The target was the sulfhydryl light chain from Mollusca.

Target sequence: MSQLSEDQLAEVQETFNLFDQRGDGKIAAAQLGDVLRALGQNPTEIEVKKCGYASNPDARISFEVFIPILQTISKNRDHATFDDFVEGLKMFDKDQNGFITSAELRHILTSLGDRLSDEDVDQLFQGMEDSQGNINYEEFIKMVMNG

Starting binder: SSPFLSKKFQKALDILANNVATPVLFLKKLKDVTDPLILDQAIFVLENYRDWYKEELEEVKAEGDPDNEVLIELLKKLIEMHQKAIDELEKKKQ

A model of the two together, with the target as the first chain:
Amino acid sequence: MSQLSEDQLAEVQETFNLFDQRGDGKIAAAQLGDVLRALGQNPTEIEVKKCGYASNPDARISFEVFIPILQTISKNRDHATFDDFVEGLKMFDKDQNGFITSAELRHILTSLGDRLSDEDVDQLFQGMEDSQGNINYEEFIKMVMNG
Amino acid sequence: SSPFLSKKFQKALDILANNVATPVLFLKKLKDVTDPLILDQAIFVLENYRDWYKEELEEVKAEGDPDNEVLIELLKKLIEMHQKAIDELEKKKQ
């Protein structure tokens, strides 16, 4: 699954529209968590707060901006594609050679969000690290998406 | 793969989506959007995500632990990635 299908997008739109009481294609920022929960997500208060609307709960959020917010907080790999993950990790690949250091990838996985333990990362890295301490991030993404 | 390892794979993807893929997702989903009000909304959200990393960076630097150098560089990179996406959306308004 590379991104939201037309059917999935229609379902998201339908749910979003249930909260759009004005009929202007937008929701109030105060409703953001409720719309996400109606779509089967379980966002934390911090995840919702990170969008910046805590001090302006009446701000209007358009459907077009809601979609990448949904995909950012989604706990379902069907919302982000292989290409999205690769493009993001390219920013860590200064030489544009297809590799990231194992130390840097470990810090991404152990230091951010609902982090993995070092033991978990050791298991994920089995067979992925070359003799120079580098990981082919396209192969890593393929492994985690196909497992 | 085992159900236990499959859960670790999903968690790794969640971490990447929440932190590394976010600016890519915003640029991709807003590729055909020209409405400056919608673009301003997206910029606002990305600025708040970027600022979250800026605040964490300042906290980590204030700790002064030399073992945090890789984490400091990671946070700087995340700030840069979000800023580049912000800049690209600003250019679309012109």

Nothing was measured in a laboratory: every structure and outcome here was a computed prediction.

## Round 1: positions 26 and 77

Once we introduced phenylalanine 26 to isoleucine and lysine 77 to phenylalanine, the binder was predicted to be far weaker. On its first helix, residue 26 traded the target's Pro68 for Thr72. On its third, Phe77 stayed against the target's Phe92, and a positive charge beside the target's Lys94 disappeared. That relief sounded helpful, but neither mutation was tested alone, and both were dropped.

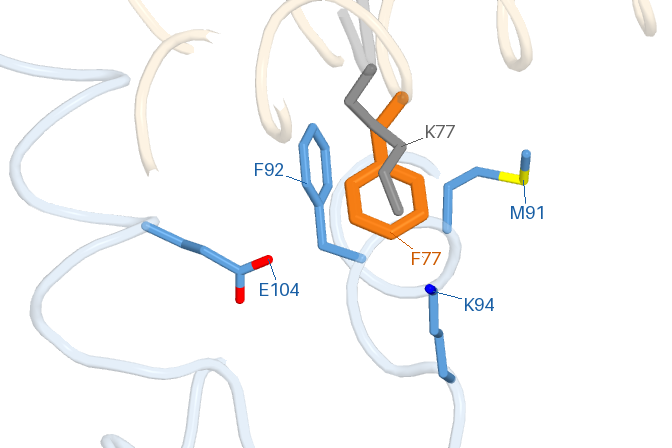
Lysine 77 to phenylalanine near the target's Phe92 and Lys94, with the old side chain gray, the new one orange and target residues blue. Dashes in these pictures mark polar contacts in a single prediction; the text goes by what most predictions agree on, which may be fewer bonds.

## Round 2: positions 8 and 42

According to the structural model, lysine 8 to valine with alanine 42 to isoleucine decreased binding. Val8, on the first helix, added packing against the target's Leu116 and Leu124 but gave up a salt bridge to Asp120. Residue 42 only grazed the target's Val65 either way, so the lost charge pair was a plausible, unproven cause. The starting binder remained the parent sequence.

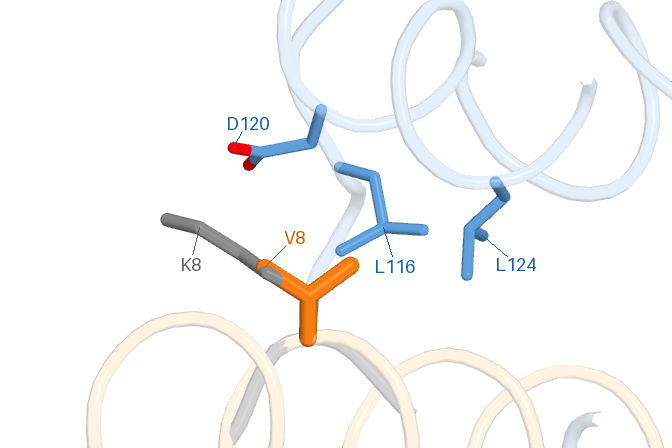
Lysine 8 to valine beside the target's Leu116, Asp120 and Leu124.

## Round 3: positions 4 and 49

Should phenylalanine 4 to isoleucine and tyrosine 49 to leucine be made, the prediction ran, recognition of the target would deteriorate sharply. Residue 4 had no lasting contact in either form. Tyr49, on the second helix, had rested against the target's Lys50 and Cys51, and leucine held neither. The pair was set aside.

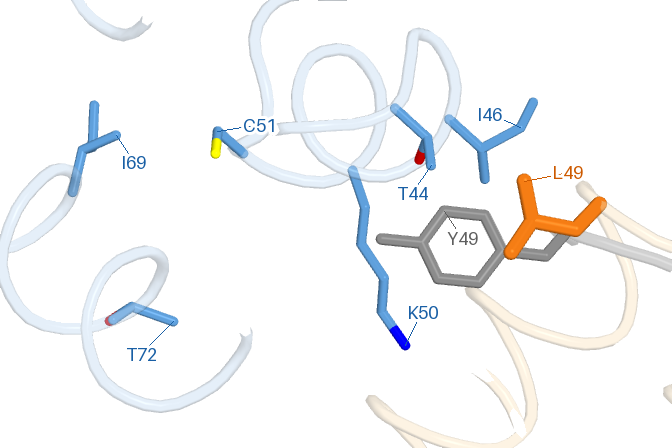
Tyrosine 49 to leucine near the target's Lys50, Cys51, Ile69 and Thr72.

## Round 4: position 49

Predicted affinity after tyrosine 49 to valine alone was greatly reduced, so the parent sequence stood. Valine still reached the target's Lys50 but lost Cys51, and the binder's Gln10, Thr22 and Leu25 each shed a contact. A short, branched side chain apparently could not fill the space that tyrosine had occupied.

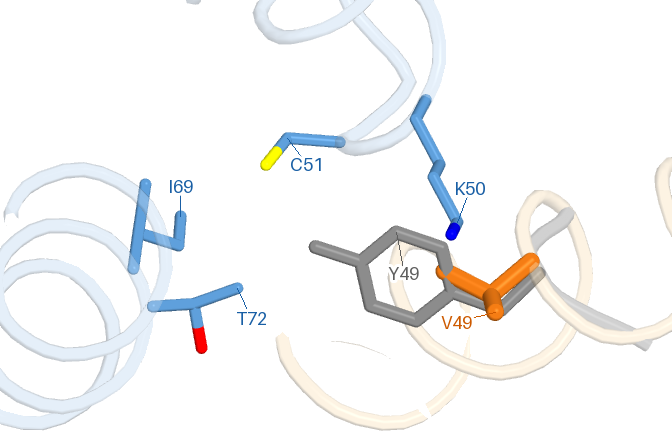
Tyrosine 49 to valine near the target's Lys50 and Cys51.

## Round 5: position 52

With tryptophan 52 to phenylalanine in place, the modelled binder became neither tighter nor weaker. The smaller ring, on the second helix, let go of the target's Ile46 but kept Lys50, while the binder's Tyr49 picked up the target's Thr72. A single ring seemed sufficient here, though the parent sequence kept tryptophan.

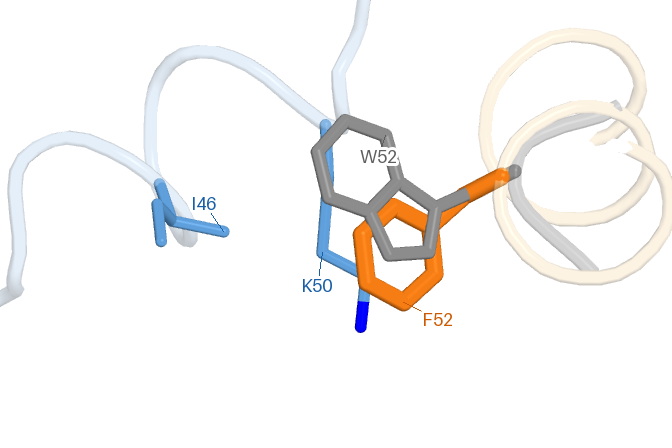
Tryptophan 52 to phenylalanine beside the target's Ile46 and Lys50.

## Round 6: positions 16 and 78

In the model, leucine 16 to valine with leucine 78 to arginine decreased binding severely, and both were discarded. Leu16 had leaned on the target's Phe85, and Leu78 on the target's Phe92 and Leu112. This variant could not be placed reliably, so its contacts were unknown. Shortening one hydrophobic side chain could have hurt, as could bringing a charge to an oily surface.

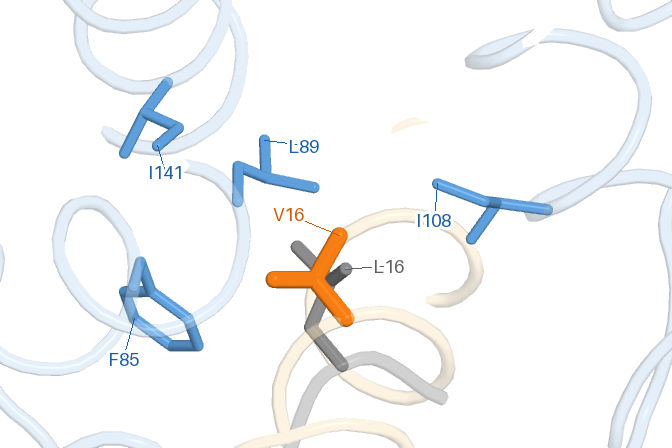
Leucine 16 to valine with the target's Phe85, Leu89 and Ile108.

## Round 7: position 74

If leucine 74 to valine were made, recognition was expected to improve, and this variant became the parent sequence. On the third helix, Leu74 had touched the target's Phe92, His107, Ile108 and Leu112; valine kept only Phe92 and added Glu104. Meanwhile the binder's Val20 reached the target's Ile108, and the binder's Val70 met the target's Ala103 and Glu104. Perhaps the smaller side chain let its neighbours settle closer.

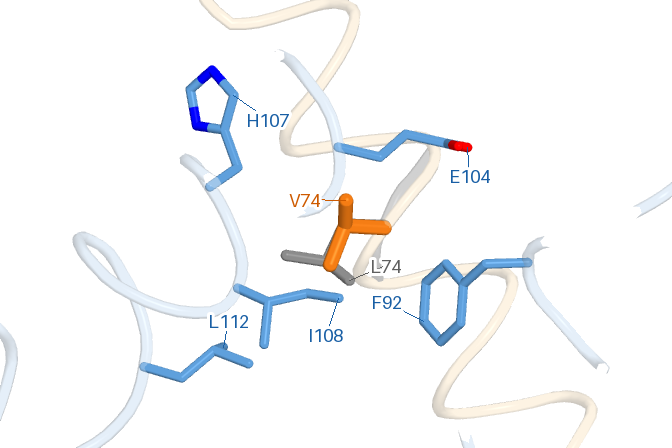
Leucine 74 to valine among the target's Phe92, Glu104, His107, Ile108 and Leu112.

## Round 8: positions 9 and 41

Computed affinity after phenylalanine 9 to alanine and glutamine 41 to glutamate was improved, and both were carried forward. Ala9 retained the target's Val144 but surrendered Leu124, Met143 and Gly147. On the second helix, Glu41 kept the hydrogen bonds to the target's Ser62, lost one to the Arg60 backbone, and gained packing against Ser62 and Val65 plus a salt bridge to Lys26. An acid plausibly suited those target strands, although the credit belonged to the pair.

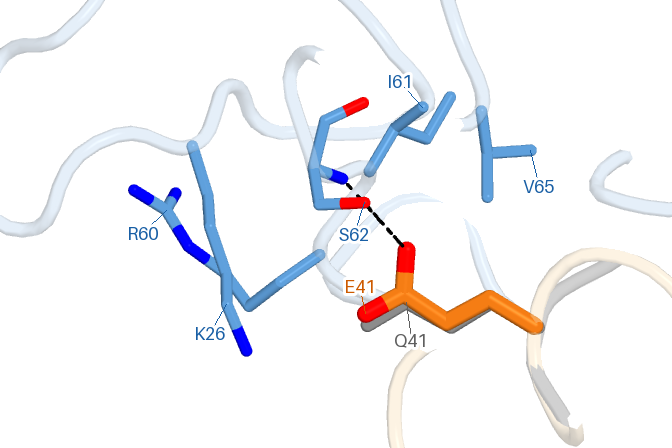
Glutamine 41 to glutamate beside the target's Lys26, Arg60, Ser62 and Val65.

## Round 9: positions 49 and 56

Once tyrosine 49 to lysine and glutamate 56 to serine went in, predicted binding was about the same, and neither was kept. Lys49 merely brushed the target's Lys50, and Ser56 lost a marginal approach to the target's Ser111 and Leu112. The binder's Trp52 gained that leucine, while its Glu41 lost the salt bridge. These contacts did not explain why lysine was tolerated here when valine had cost so much.

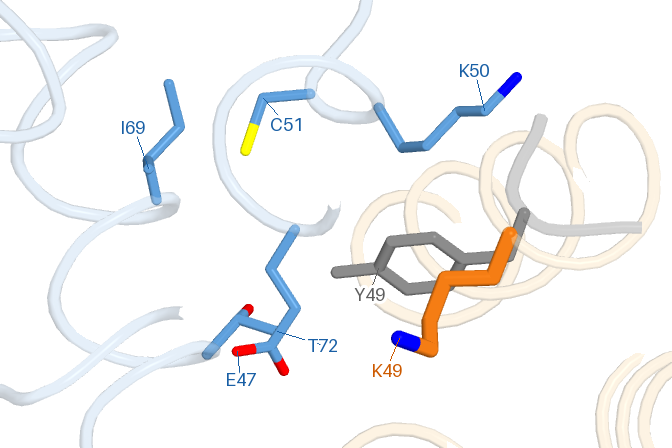
Tyrosine 49 to lysine near the target's Glu47, Lys50 and Cys51.

## Round 10: position 20

The model indicated that valine 20 to lysine decreased binding greatly, so valine stayed. From the first helix, Val20 had nestled against the target's Gly88, Leu89 and Ile108. Lysine instead lay against the target's Asp84 and Glu87, forming a salt bridge with Asp84. The binder shifted, and its Lys11 lost hold of the target's Arg115. The hydrophobic site probably could not accommodate a charge.

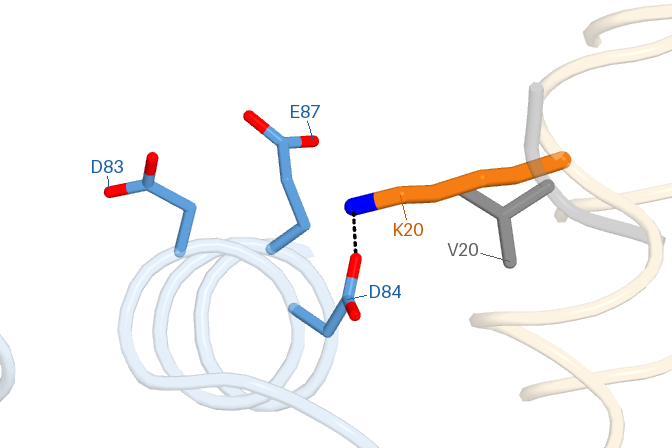
Valine 20 to lysine near the target's Asp83, Asp84 and Glu87, with the old binder overlaid on the new pose.

## Round 11: position 80

Should glutamate 80 to isoleucine be made, recognition was predicted to continue essentially unaltered. Glutamate, on the third helix, had rested on the target's Met91, which isoleucine only skimmed. That contact seemed to matter little, and the parent sequence was retained.

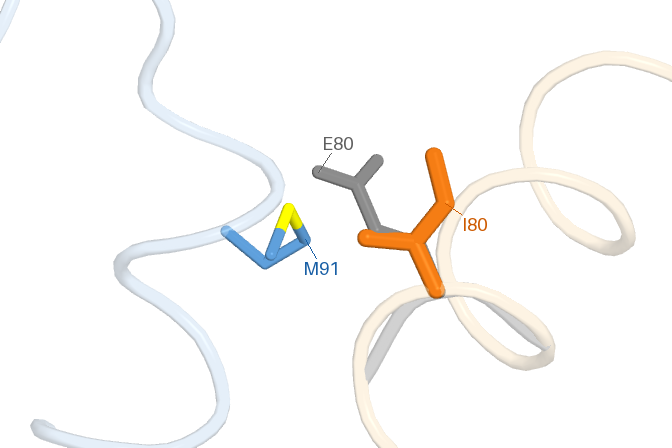
Glutamate 80 to isoleucine beside the target's Met91.

## Round 12: positions 20 and 49

Expected affinity after valine 20 to tyrosine and tyrosine 49 to aspartate was steeply reduced, and the pair was rejected. Tyr20 kept the target's Gly88, Leu89 and Ile108 and added Phe92. Asp49 lost the target's Lys50 and Cys51, and the binder's Glu41 lost its salt bridge. A short residue at 49 may again have been costly, but crowding at 20 could not be excluded.

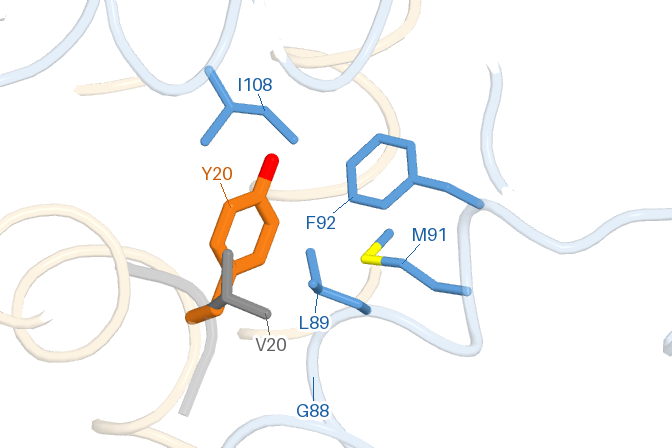
Valine 20 to tyrosine among the target's Gly88, Leu89, Phe92 and Ile108.

## Round 13: positions 9 and 56

After alanine 9 to threonine and glutamate 56 to phenylalanine were introduced, the binder was computed to be neither tighter nor weaker. Thr9 kept the target's Val144, touched Gly147 and hydrogen-bonded to Arg77, while Phe56 settled on the target's Leu112. Packing lost by the binder's Lys11 and Trp52 may have offset these additions. Neither mutation went forward.

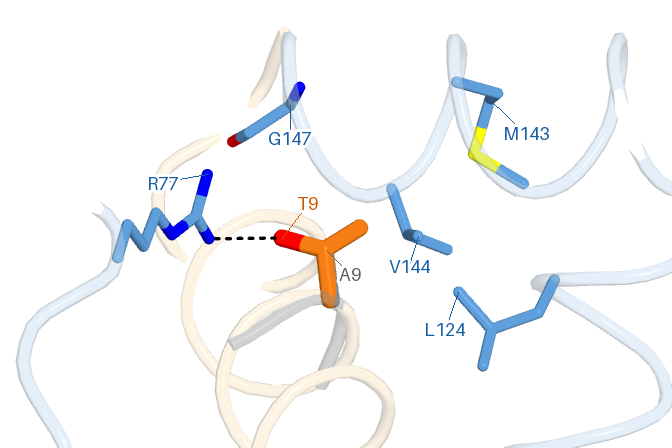
Alanine 9 to threonine near the target's Arg77, Val144 and Gly147.

## Round 14: positions 25 and 29

According to the model, leucine 25 to phenylalanine with lysine 29 to arginine increased binding, and both first-helix mutations joined the parent sequence. Leu25 had touched the target's Gln71 and Ala80; the ring kept these and added Pro68, Thr72 and Asp84. Arg29 held the target's Ile67 and Pro68 but released Gln71, and the binder's Lys28 gained a salt bridge to the target's Glu87. Broader aromatic packing was a reasonable explanation, though it was never isolated.

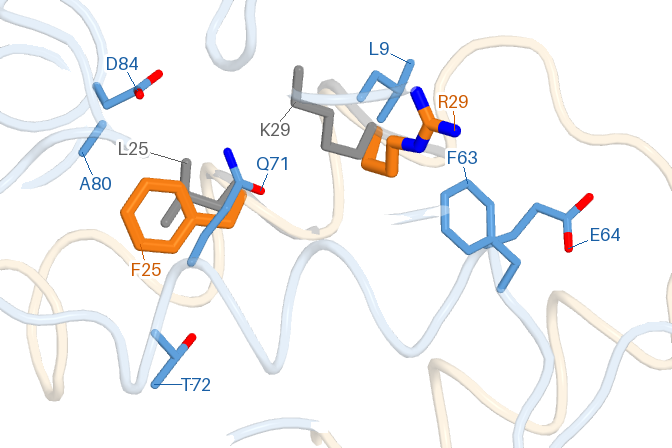
Leucine 25 to phenylalanine and lysine 29 to arginine near the target's Gln71, Thr72, Ala80 and Asp84.

## Round 15: positions 22 and 48

If threonine 22 to isoleucine and asparagine 48 to glycine were made, recognition was expected to stay much the same. Ile22 still touched the target's Thr72 but lacked the hydroxyl for a hydrogen bond, and Gly48 scarcely reached the target's Cys51 and Gly52. New hydrogen bonds to the target's Lys50, from the binder's Asn19 and Tyr49 backbone, may have compensated. The parent sequence stood.

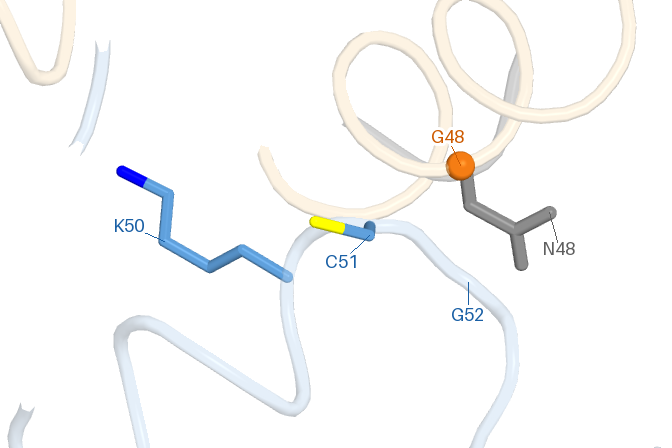
Asparagine 48 to glycine beside the target's Lys50, Cys51 and Gly52.

## What the predictions favored

The best design, predicted to bind far better than the start, carried Ala9, Phe25, Arg29, Glu41 and Val74.

Final binder: SSPFLSKKAQKALDILANNVATPVFFLKRLKDVTDPLILDEAIFVLENYRDWYKEELEEVKAEGDPDNEVLIEVLKKLIEMHQKAIDELEKKKQ

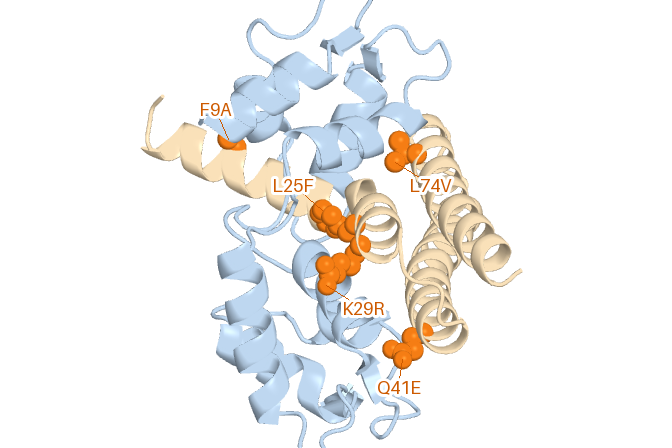
The final complex, with the target pale blue, the binder pale orange and side chains that differ from the start as orange spheres.

So what did this target want? The predictions favored a hydrophobic centre, with the binder's Leu13, Ile15, Leu16, Val20, Val74 and Leu78 covering the target's Phe85, Leu89, Phe92, Ile108 and Leu112. Compact valine was preferred over lysine at 20 and over leucine at 74. Around that centre sat complementary charges: the binder's Lys8, Lys11 and Glu41 met the target's Asp120, Asp114 and Lys26, respectively, and the binder's Lys28 met the target's Asp84 and Glu87.

Elsewhere on the binder, the predictions favored phenylalanine at 25 together with arginine at 29, glutamate at 41 together with alanine at 9, and a long side chain at 49, either tyrosine or possibly lysine. Positions 22, 48, 52, 56 and 80 tolerated the mutations tried. The clearest things to avoid were lysine at 20 and valine at 49. Other short residues at 49, tyrosine at 20, and replacements of Lys8, Leu16, Phe26, Lys77 or Leu78 also fared poorly, though only as members of pairs.